Designing a minibinder against a bacterial HTH cro/C1-type protein

The target is a bacterial protein containing a cro/C1-type helix-turn-helix (HTH) domain. Its binding site spans several helices and loops, mixing hydrophobic and charged side chains.

Target sequence: MNVKLIKTEEDYQVALQRLEEIFSAEPDAPEGDELEVLSFLIDSYEKEHFPIEVPDPIEAVKFRMEQLGIKQKDLAEVLGFKSRVSEVLNRKRKLTLEMIRNLHKRLNIPTNVLIQEY

Starting binder, 85 residues: MSIEEFLASENSIQYLKYLYAILQNGGSPGEIEAAIKLAIAVLRYLKDNADTERLQEALRISRAFLREARRSPELPELVIRIYRQ

Predicted complex (target, then binder):
Amino acid sequence: MNVKLIKTEEDYQVALQRLEEIFSAEPDAPEGDELEVLSFLIDSYEKEHFPIEVPDPIEAVKFRMEQLGIKQKDLAEVLGFKSRVSEVLNRKRKLTLEMIRNLHKRLNIPTNVLIQEY
Amino acid sequence: MSIEEFLASENSIQYLKYLYAILQNGGSPGEIEAAIKLAIAVLRYLKDNADTERLQEALRISRAFLREARRSPELPELVIRIYRQ
């Protein structure tokens, strides 16, 4: 198996084309090891050149609510008795540390998303 | 909001980024399956509408999903099955 680092955009495009050709390979096929190595090399290039930005905190809360099928009144219980859910969701009230802890604990939203400035 | 309106909007890319953040923190098999199904829907929409820039971004996020999914032995088979549909 030949291993080549991806150093240029041309290398990257060639790697992407090869990935598409072998993407469906079975794990124990000859292409299975190539798929794993190629995926690792592409990942290294993409992390350096195209980092995935952490999503906006309020949009993340809204996405999680939709994913779980919960409504604003249900979110009020998560945020605490005196929270104003509508104001939080409309960005009129910032998330407090207590709210962040509850969102992380109860809804499994990553804290690195919730602590971002906005 | 309809599914078509969602897929056309920038919110679909933001949702993919959110799902990636969830998976980095140990997503369940069901969450991974949902993330991959959404990624496929976004990719098909962007390809059909010739939105090349968002298509490339969605493809990069989707590859990151698959790399996170490979940390679980049963997830590569699940991913392949969903992708082939």
């Amino acid at each position: 198996m030949n291993v080549k680092l991806i150093k240029t955009e041309e290398d990257y495009q060639v790697a992407l084309q090869r990935l598409e050709e072998i993407f469906s390979a079975e794990p124990d096929a000859p292409e299975g090891d190539e798929l794993e190595v190629l995926s690792f090399l592409i990942d290294s290039y993409e992390k350096e050149h195209f980092p995935i930005e952490v999503p906006d905190p309020i949009e993340a809360v809204k996405f999680r609510m939709e994913q779980l099928g919960i409504k604003q009144k249900d979110l009020a219980e998560v945020l605490g008795f005196k929270s104003r859910v509508s104001e939080v969701l409309n960005r009129k009230r910032k998330l407090t540390l207590e709210m962040i802890r509850n969102l992380h604990k109860r809804l499994n939203i990553p804290t690195n998303v919730l602590i971002q400035e906005y | 909001m309809s599914i078509e309106e969602f897929l056309a909007s920038e919110n679909s890319i933001q949702y993919l980024k959110y799902l990636y953040a969830i998976l980095q923190n140990g997503g369940s098999p069901g969450e991974i399956e949902a993330a991959i199904k959404l990624a496929i829907a976004v990719l098909r929409y962007l390809k059909d509408n010739a939105d090349t820039e968002r298509l490339q971004e969605a493809l990069r996020i989707s590859r990151a999903f698959l790399r996170e999914a490979r940390r679980s032995p049963e997830l590569p088979e699940l991913v392949i099955r969903i992708y082939r549909q």

At the outset, binder helix 2 lies against target I52, P55, F63 and P110, while helices 4 and 5 cover the region around target F23, D43 and E46. Every structure and effect reported here comes from computation, not measurement. All mutations are in the binder, and each design is built from and compared with the incumbent, the best design so far.

1. How do Y18L and Y20L affect complex formation with the target? Prediction: It is expected to be essentially unaffected, so the incumbent stays. Binder L18 keeps target P55, A60 and F63 but lets go of R64, and binder L20 still meets target I52. Leucine seems able to supply much of the hydrophobic contact these tyrosines make.

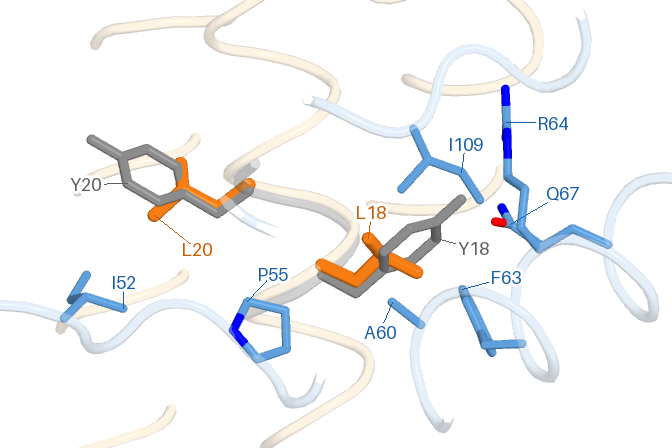
Y18L and Y20L near target I52, P55, F63 and R64, with old side chains gray, new ones orange and target residues blue. Dashes in these pictures mark polar contacts in a single prediction; some don't hold up in repeat predictions, and the text doesn't count them.

2. Can the E10P, K17Q design out-bind the incumbent? Prediction: No, it ties in the model, and neither mutation is kept. Binder position 10 has no lasting contact with either side chain. Binder Q17 retains target I52 and P55 and adds E53, while hydrogen bonds appear elsewhere, to target D56 and Q67. Extra contacts need not mean a better design.

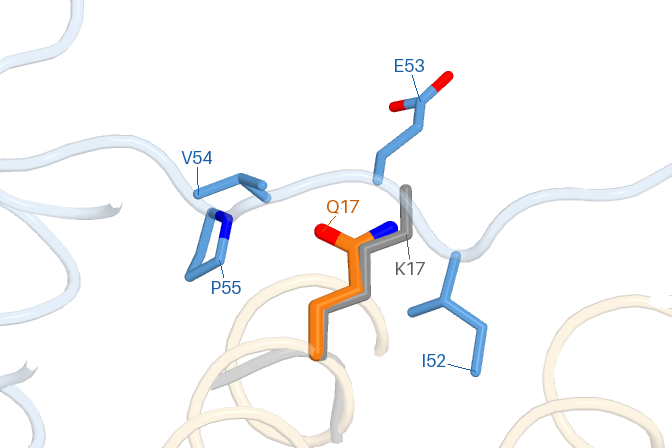
K17Q beside target I52, E53, V54 and P55.

3. Do K17Q and I22V leave the target bound more firmly than the incumbent does? Prediction: Yes, more firmly as computed, and both are carried forward. Binder Q17 trades target I52 for E53 and keeps P55, while V22 rests on target P110 as isoleucine does. Binder Q14 gains target E59 and a hydrogen bond to the D56 backbone, although binder E31 loses its salt bridge to target R64. The tie in design 2 hints that valine matters, but neither mutation is tested alone.

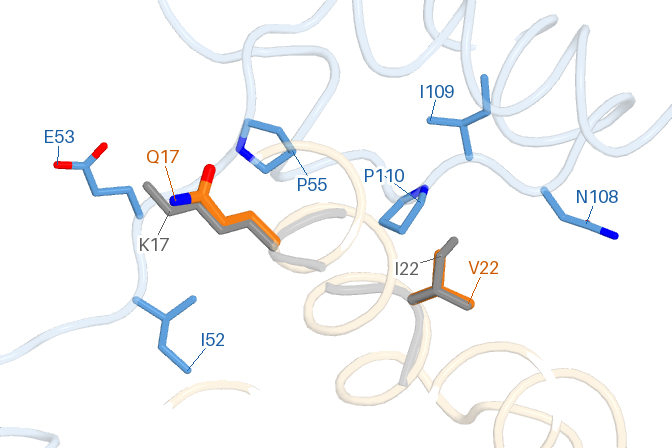
K17Q and I22V with target I52, E53, P55 and P110.

4. What do Y20L, R60V and R67Y do to the strength of the complex? Prediction: They greatly weaken the modelled complex and are dropped. Binder R67 forms salt bridges with target D43 and E46, whereas uncharged tyrosine only grazes target S39. Binder L20 slips off target I52, while V60 keeps target E46 and F50. Because Y20L is tolerated in design 1, the lost charge pairing is a likelier cause.

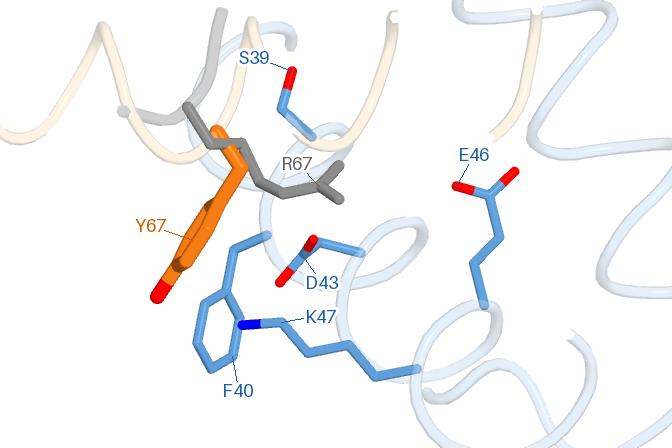
R67Y near target S39, D43 and E46.

5. Is the L19Y, Y20V, R67K design a gain or a loss for binding? Prediction: Seemingly a large loss, so the incumbent stands. Binder Y19 gains target F63 and a hydrogen bond to Q67, and binder V20 still meets target I52. However, binder K67 holds no stable contact. Positive charge alone may be insufficient here: arginine's longer reach and broad guanidinium group could span two carboxylates where lysine cannot.

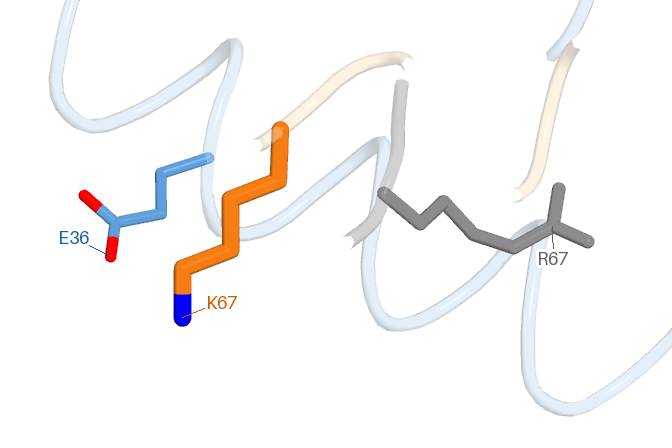
R67K with target E36, the old binder overlaid on the new pose.

6. What is the call on A21L with R67N: keep, cut or indifferent? Prediction: Cut; computed binding worsens sharply. Binder L21 reaches target V54 and P55, where alanine merely brushes P110 and V113. Binder N67 hydrogen-bonds to target D43, but arginine's salt bridges are gone, and a short neutral amide appears a poor substitute. As in designs 4 and 5, binder Q14 also loses its bond to target D56.

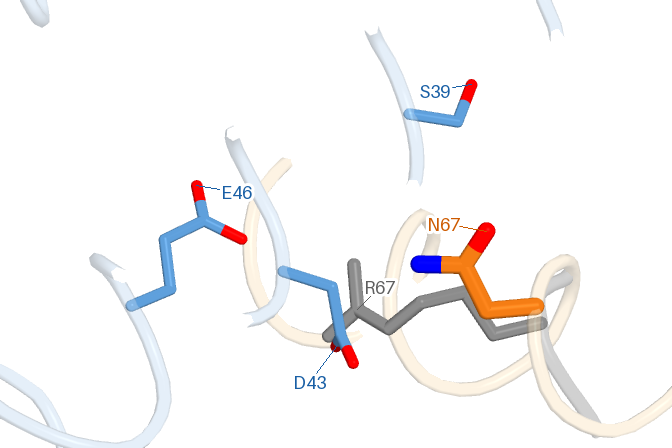
R67N beside target S39, D43 and E46.

7. What outcome do L19I, L66F and R67I have for complex formation? Prediction: It is expected to be disfavoured, and none is retained. Binder position 19 still only skims target Q67, and position 66 shifts from target F23 to S39. Binder I67 lies against target S39 and D43 but cannot pair with a charge. A new salt bridge from binder R70 to target E36 may help make this setback milder than the preceding ones.

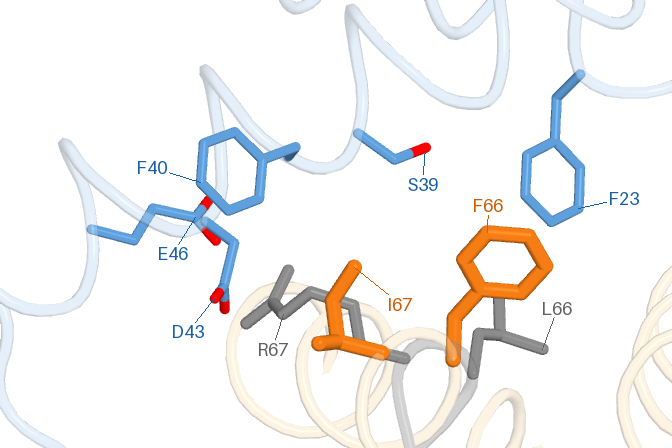
R67I and L66F among target F23, S39, D43 and E46.

8. Can the Q14Y, A35G, Y83W design out-bind the incumbent? Prediction: Yes, it is expected to, and it becomes the incumbent. Binder W83 covers target E20, F23 and S24, where tyrosine meets target L19 and F23. Binder Y14 gives up the bond to target D56, and binder G35 stays off the interface. Elsewhere, binder E31 bonds with target R64 and Q67, while binder R63 loses its polar links to target Y12 and E46. The broader indole ring plausibly helps, though its contribution is not isolated.

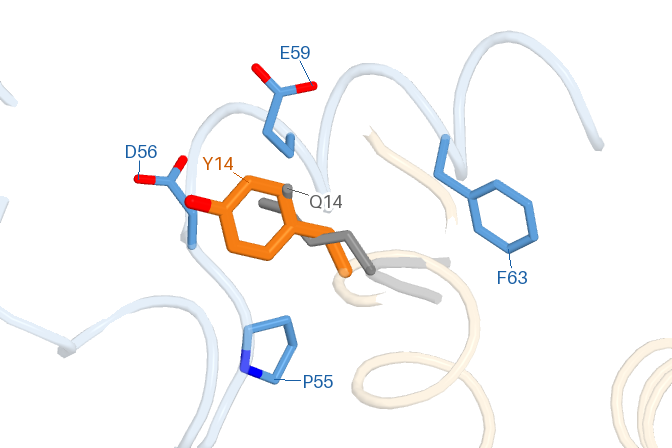
Q14Y near target P55, D56, E59 and F63.

9. Is the target held more firmly with Y14L, N25I and P76F? Prediction: No, about as firmly in the model, so nothing changes hands. Binder L14 settles against target P55, E59 and F63, and F76 against target P27, both replacing glancing contacts. Binder I25 stays by target P110 and N112 but cannot make asparagine's hydrogen bond to the latter. Added packing may simply offset lost polar contact.

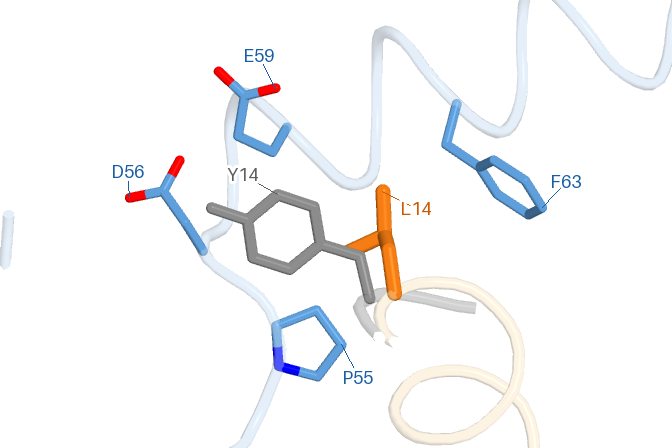
Y14L with target P55, D56, E59 and F63.

10. What do Q17K, N25V and W83L do to the strength of the complex? Prediction: They are expected to weaken it severely and are discarded. In the incumbent, Q17 meets target E53 and P55, N25 hydrogen-bonds to target N112, and W83 covers the patch around target F23. The new binder cannot be placed reliably, so contacts cannot show which mutation is responsible.

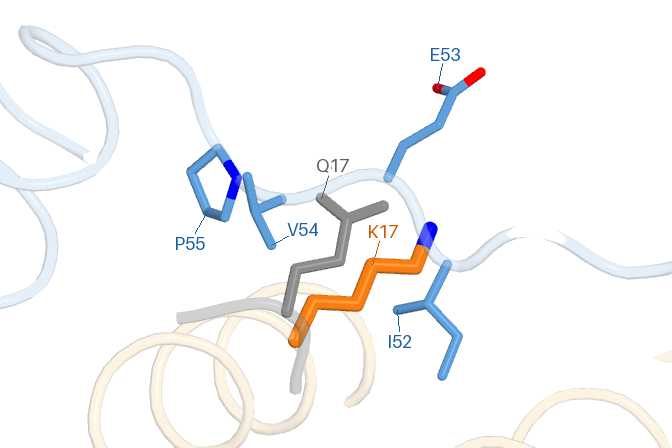
Q17K and target I52, E53, V54 and P55.

11. Would you call N11D, Y14Q and S28P a gain or a loss for binding? Prediction: Seemingly a gain, and all three enter the incumbent. Binder Q14 recovers its hydrogen bond to the target D56 backbone and packs against E59 and F63. In the binder's loops, D11 now meets target F63 and P28 meets target N108, where the old residues make little or no contact. Glutamine's amide suits an exposed backbone, and proline may steady its loop, but the credit cannot be divided.

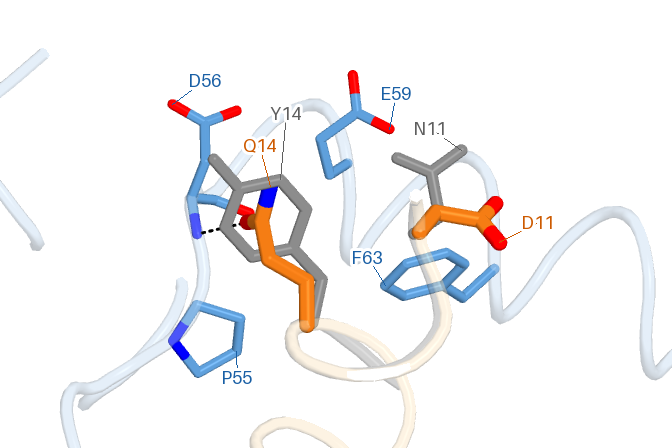
Y14Q and N11D beside target P55, D56, E59 and F63.

12. Keep, cut or indifferent for Q17H, R70M and I80Y? Prediction: Cut; modelled binding worsens. Binder M70 preserves contact with target F23 and L35 but loses arginine's hydrogen bonds to the backbone of F23 and A25. Binder H17 adds target I52 and a bond to the E53 backbone, while binder Y80 leaves target S24 for F23 and P30, keeping P27. Losing arginine's hydrogen-bond donors may outweigh these additions.

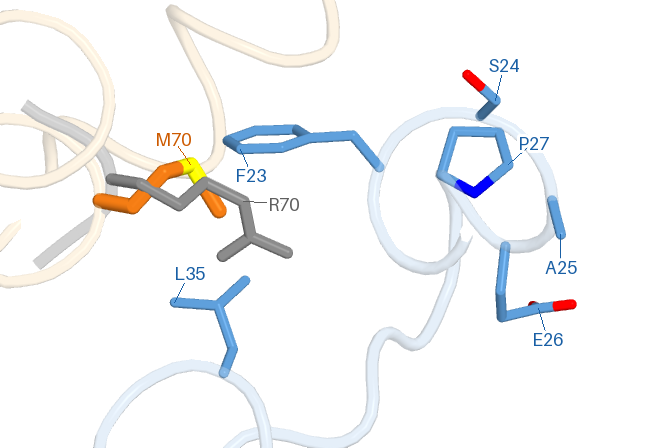
R70M among target F23, S24, A25 and L35.

13. How does complex formation respond to Y15D, Y18M and R60K? Prediction: It is computed to be disfavoured, so the incumbent remains. Binder D15 still touches target F63 but lacks tyrosine's hydrogen bond to Q67. Binder M18 swaps target P110 for I109, and K60 gains target E46 and a bond to the F50 backbone. Binder D11 also leaves target F63, and Q14 loses its bond to target D56, suggesting that helix 2 sits less well.

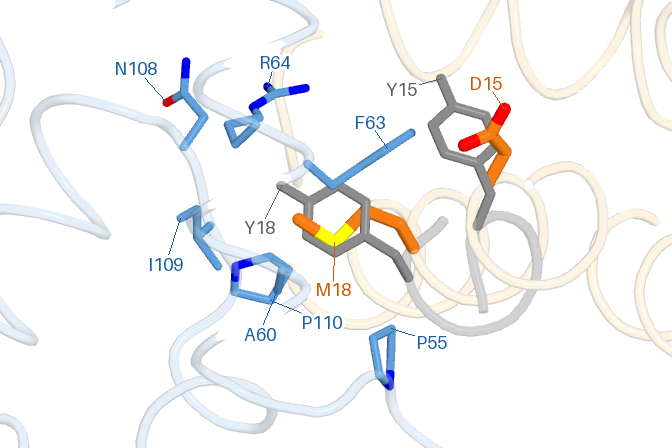
Y18M and Y15D near target P55, F63, I109 and P110.

14. Can the Y18I, V22N design out-bind the incumbent? Prediction: No, it falls short in the model and is set aside. Binder I18 keeps target P55, A60 and F63 but loses P110, which polar N22 now only brushes. Binder Q14 again loses its bond to target D56. Since leucine is tolerated at binder position 18 in design 1, the cost may come from isoleucine's branched shape or from uncovering the target proline.

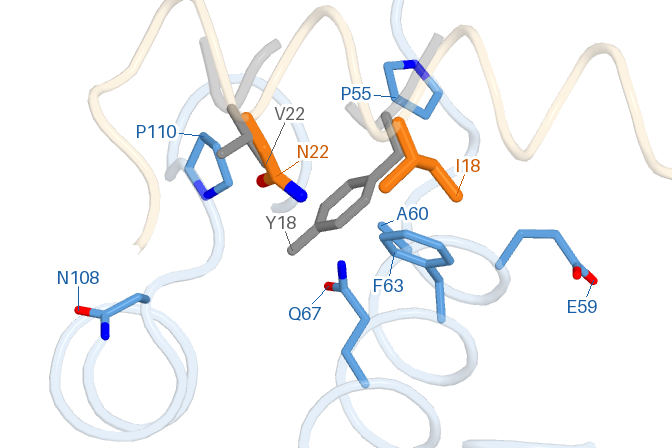
Y18I and V22N with target P55, A60, F63 and P110.

15. Do R60M and I61D leave the target bound more firmly? Prediction: No, far less firmly as computed, and both are rejected. The incumbent's R60 and I61 lie on target F50 and I52, respectively. No dependable arrangement emerges for the new complex, so the explanation is tentative. Pressing a charged aspartate against a hydrophobic isoleucine is probably costly, though R60M may contribute.

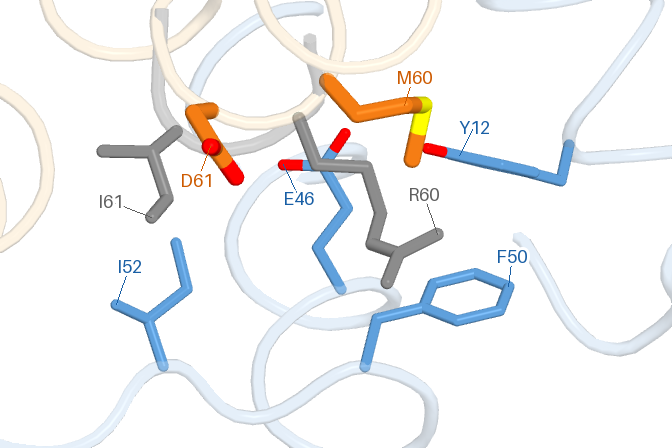
R60M and I61D with target Y12, E46, F50 and I52.

16. What do D11N, Q17K and P28S do to the strength of the complex? Prediction: They greatly weaken the modelled complex, and the incumbent holds. Each restores a starting residue. Binder N11 only grazes target F63, S28 leaves target N108, and K17 moves from target E53 to I52. Binder Q14, though unchanged, loses its bond to target D56, which suggests that this bond depends on its neighbours.

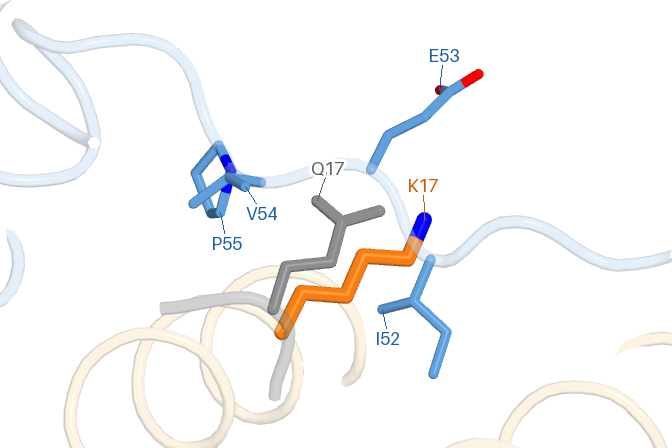
Q17K alongside target I52, E53, V54 and P55.

The best overall is design 11, which is predicted to bind far better than the start, with a confidently modelled interface. It carries N11D, K17Q, I22V, S28P, A35G and Y83W, with position 14 back to its original glutamine.

Final binder: MSIEEFLASEDSIQYLQYLYAVLQNGGPPGEIEAGIKLAIAVLRYLKDNADTERLQEALRISRAFLREARRSPELPELVIRIWRQ

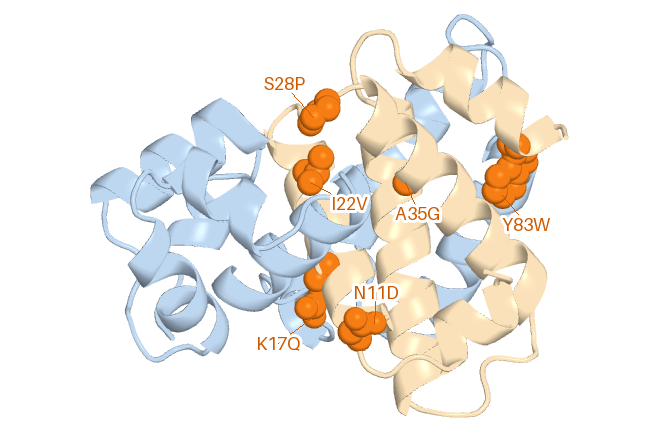
The whole final complex, with the target pale blue, the binder pale orange and side chains that differ from the start as orange spheres.

Along binder helix 2, the predictions favour hydrophobic packing edged by hydrogen bonds. Binder Y18 and V22 cover target P55, A60, F63 and P110. Neutral polar groups on binder Q14, Y15 and N25 bond to target D56, Q67 and N112, respectively. Binder D11, Q17 and P28 are favoured as a set, and E31 pairs with target R64.

On helices 4 and 5, they favour arginine at binder position 67 for target D43 and E46, and at position 70 for the target backbone at F23 and A25. They also favour a nonpolar residue at binder position 61 against target I52, and a large aromatic at position 83 beside target F23.

Because mutations come in groups, the warnings are inferences. The clearest is to avoid replacing binder R67, even with lysine. The predictions also discourage aspartate at binder positions 15 and 61, asparagine at 22, methionine at 70 and a return to lysine at 17.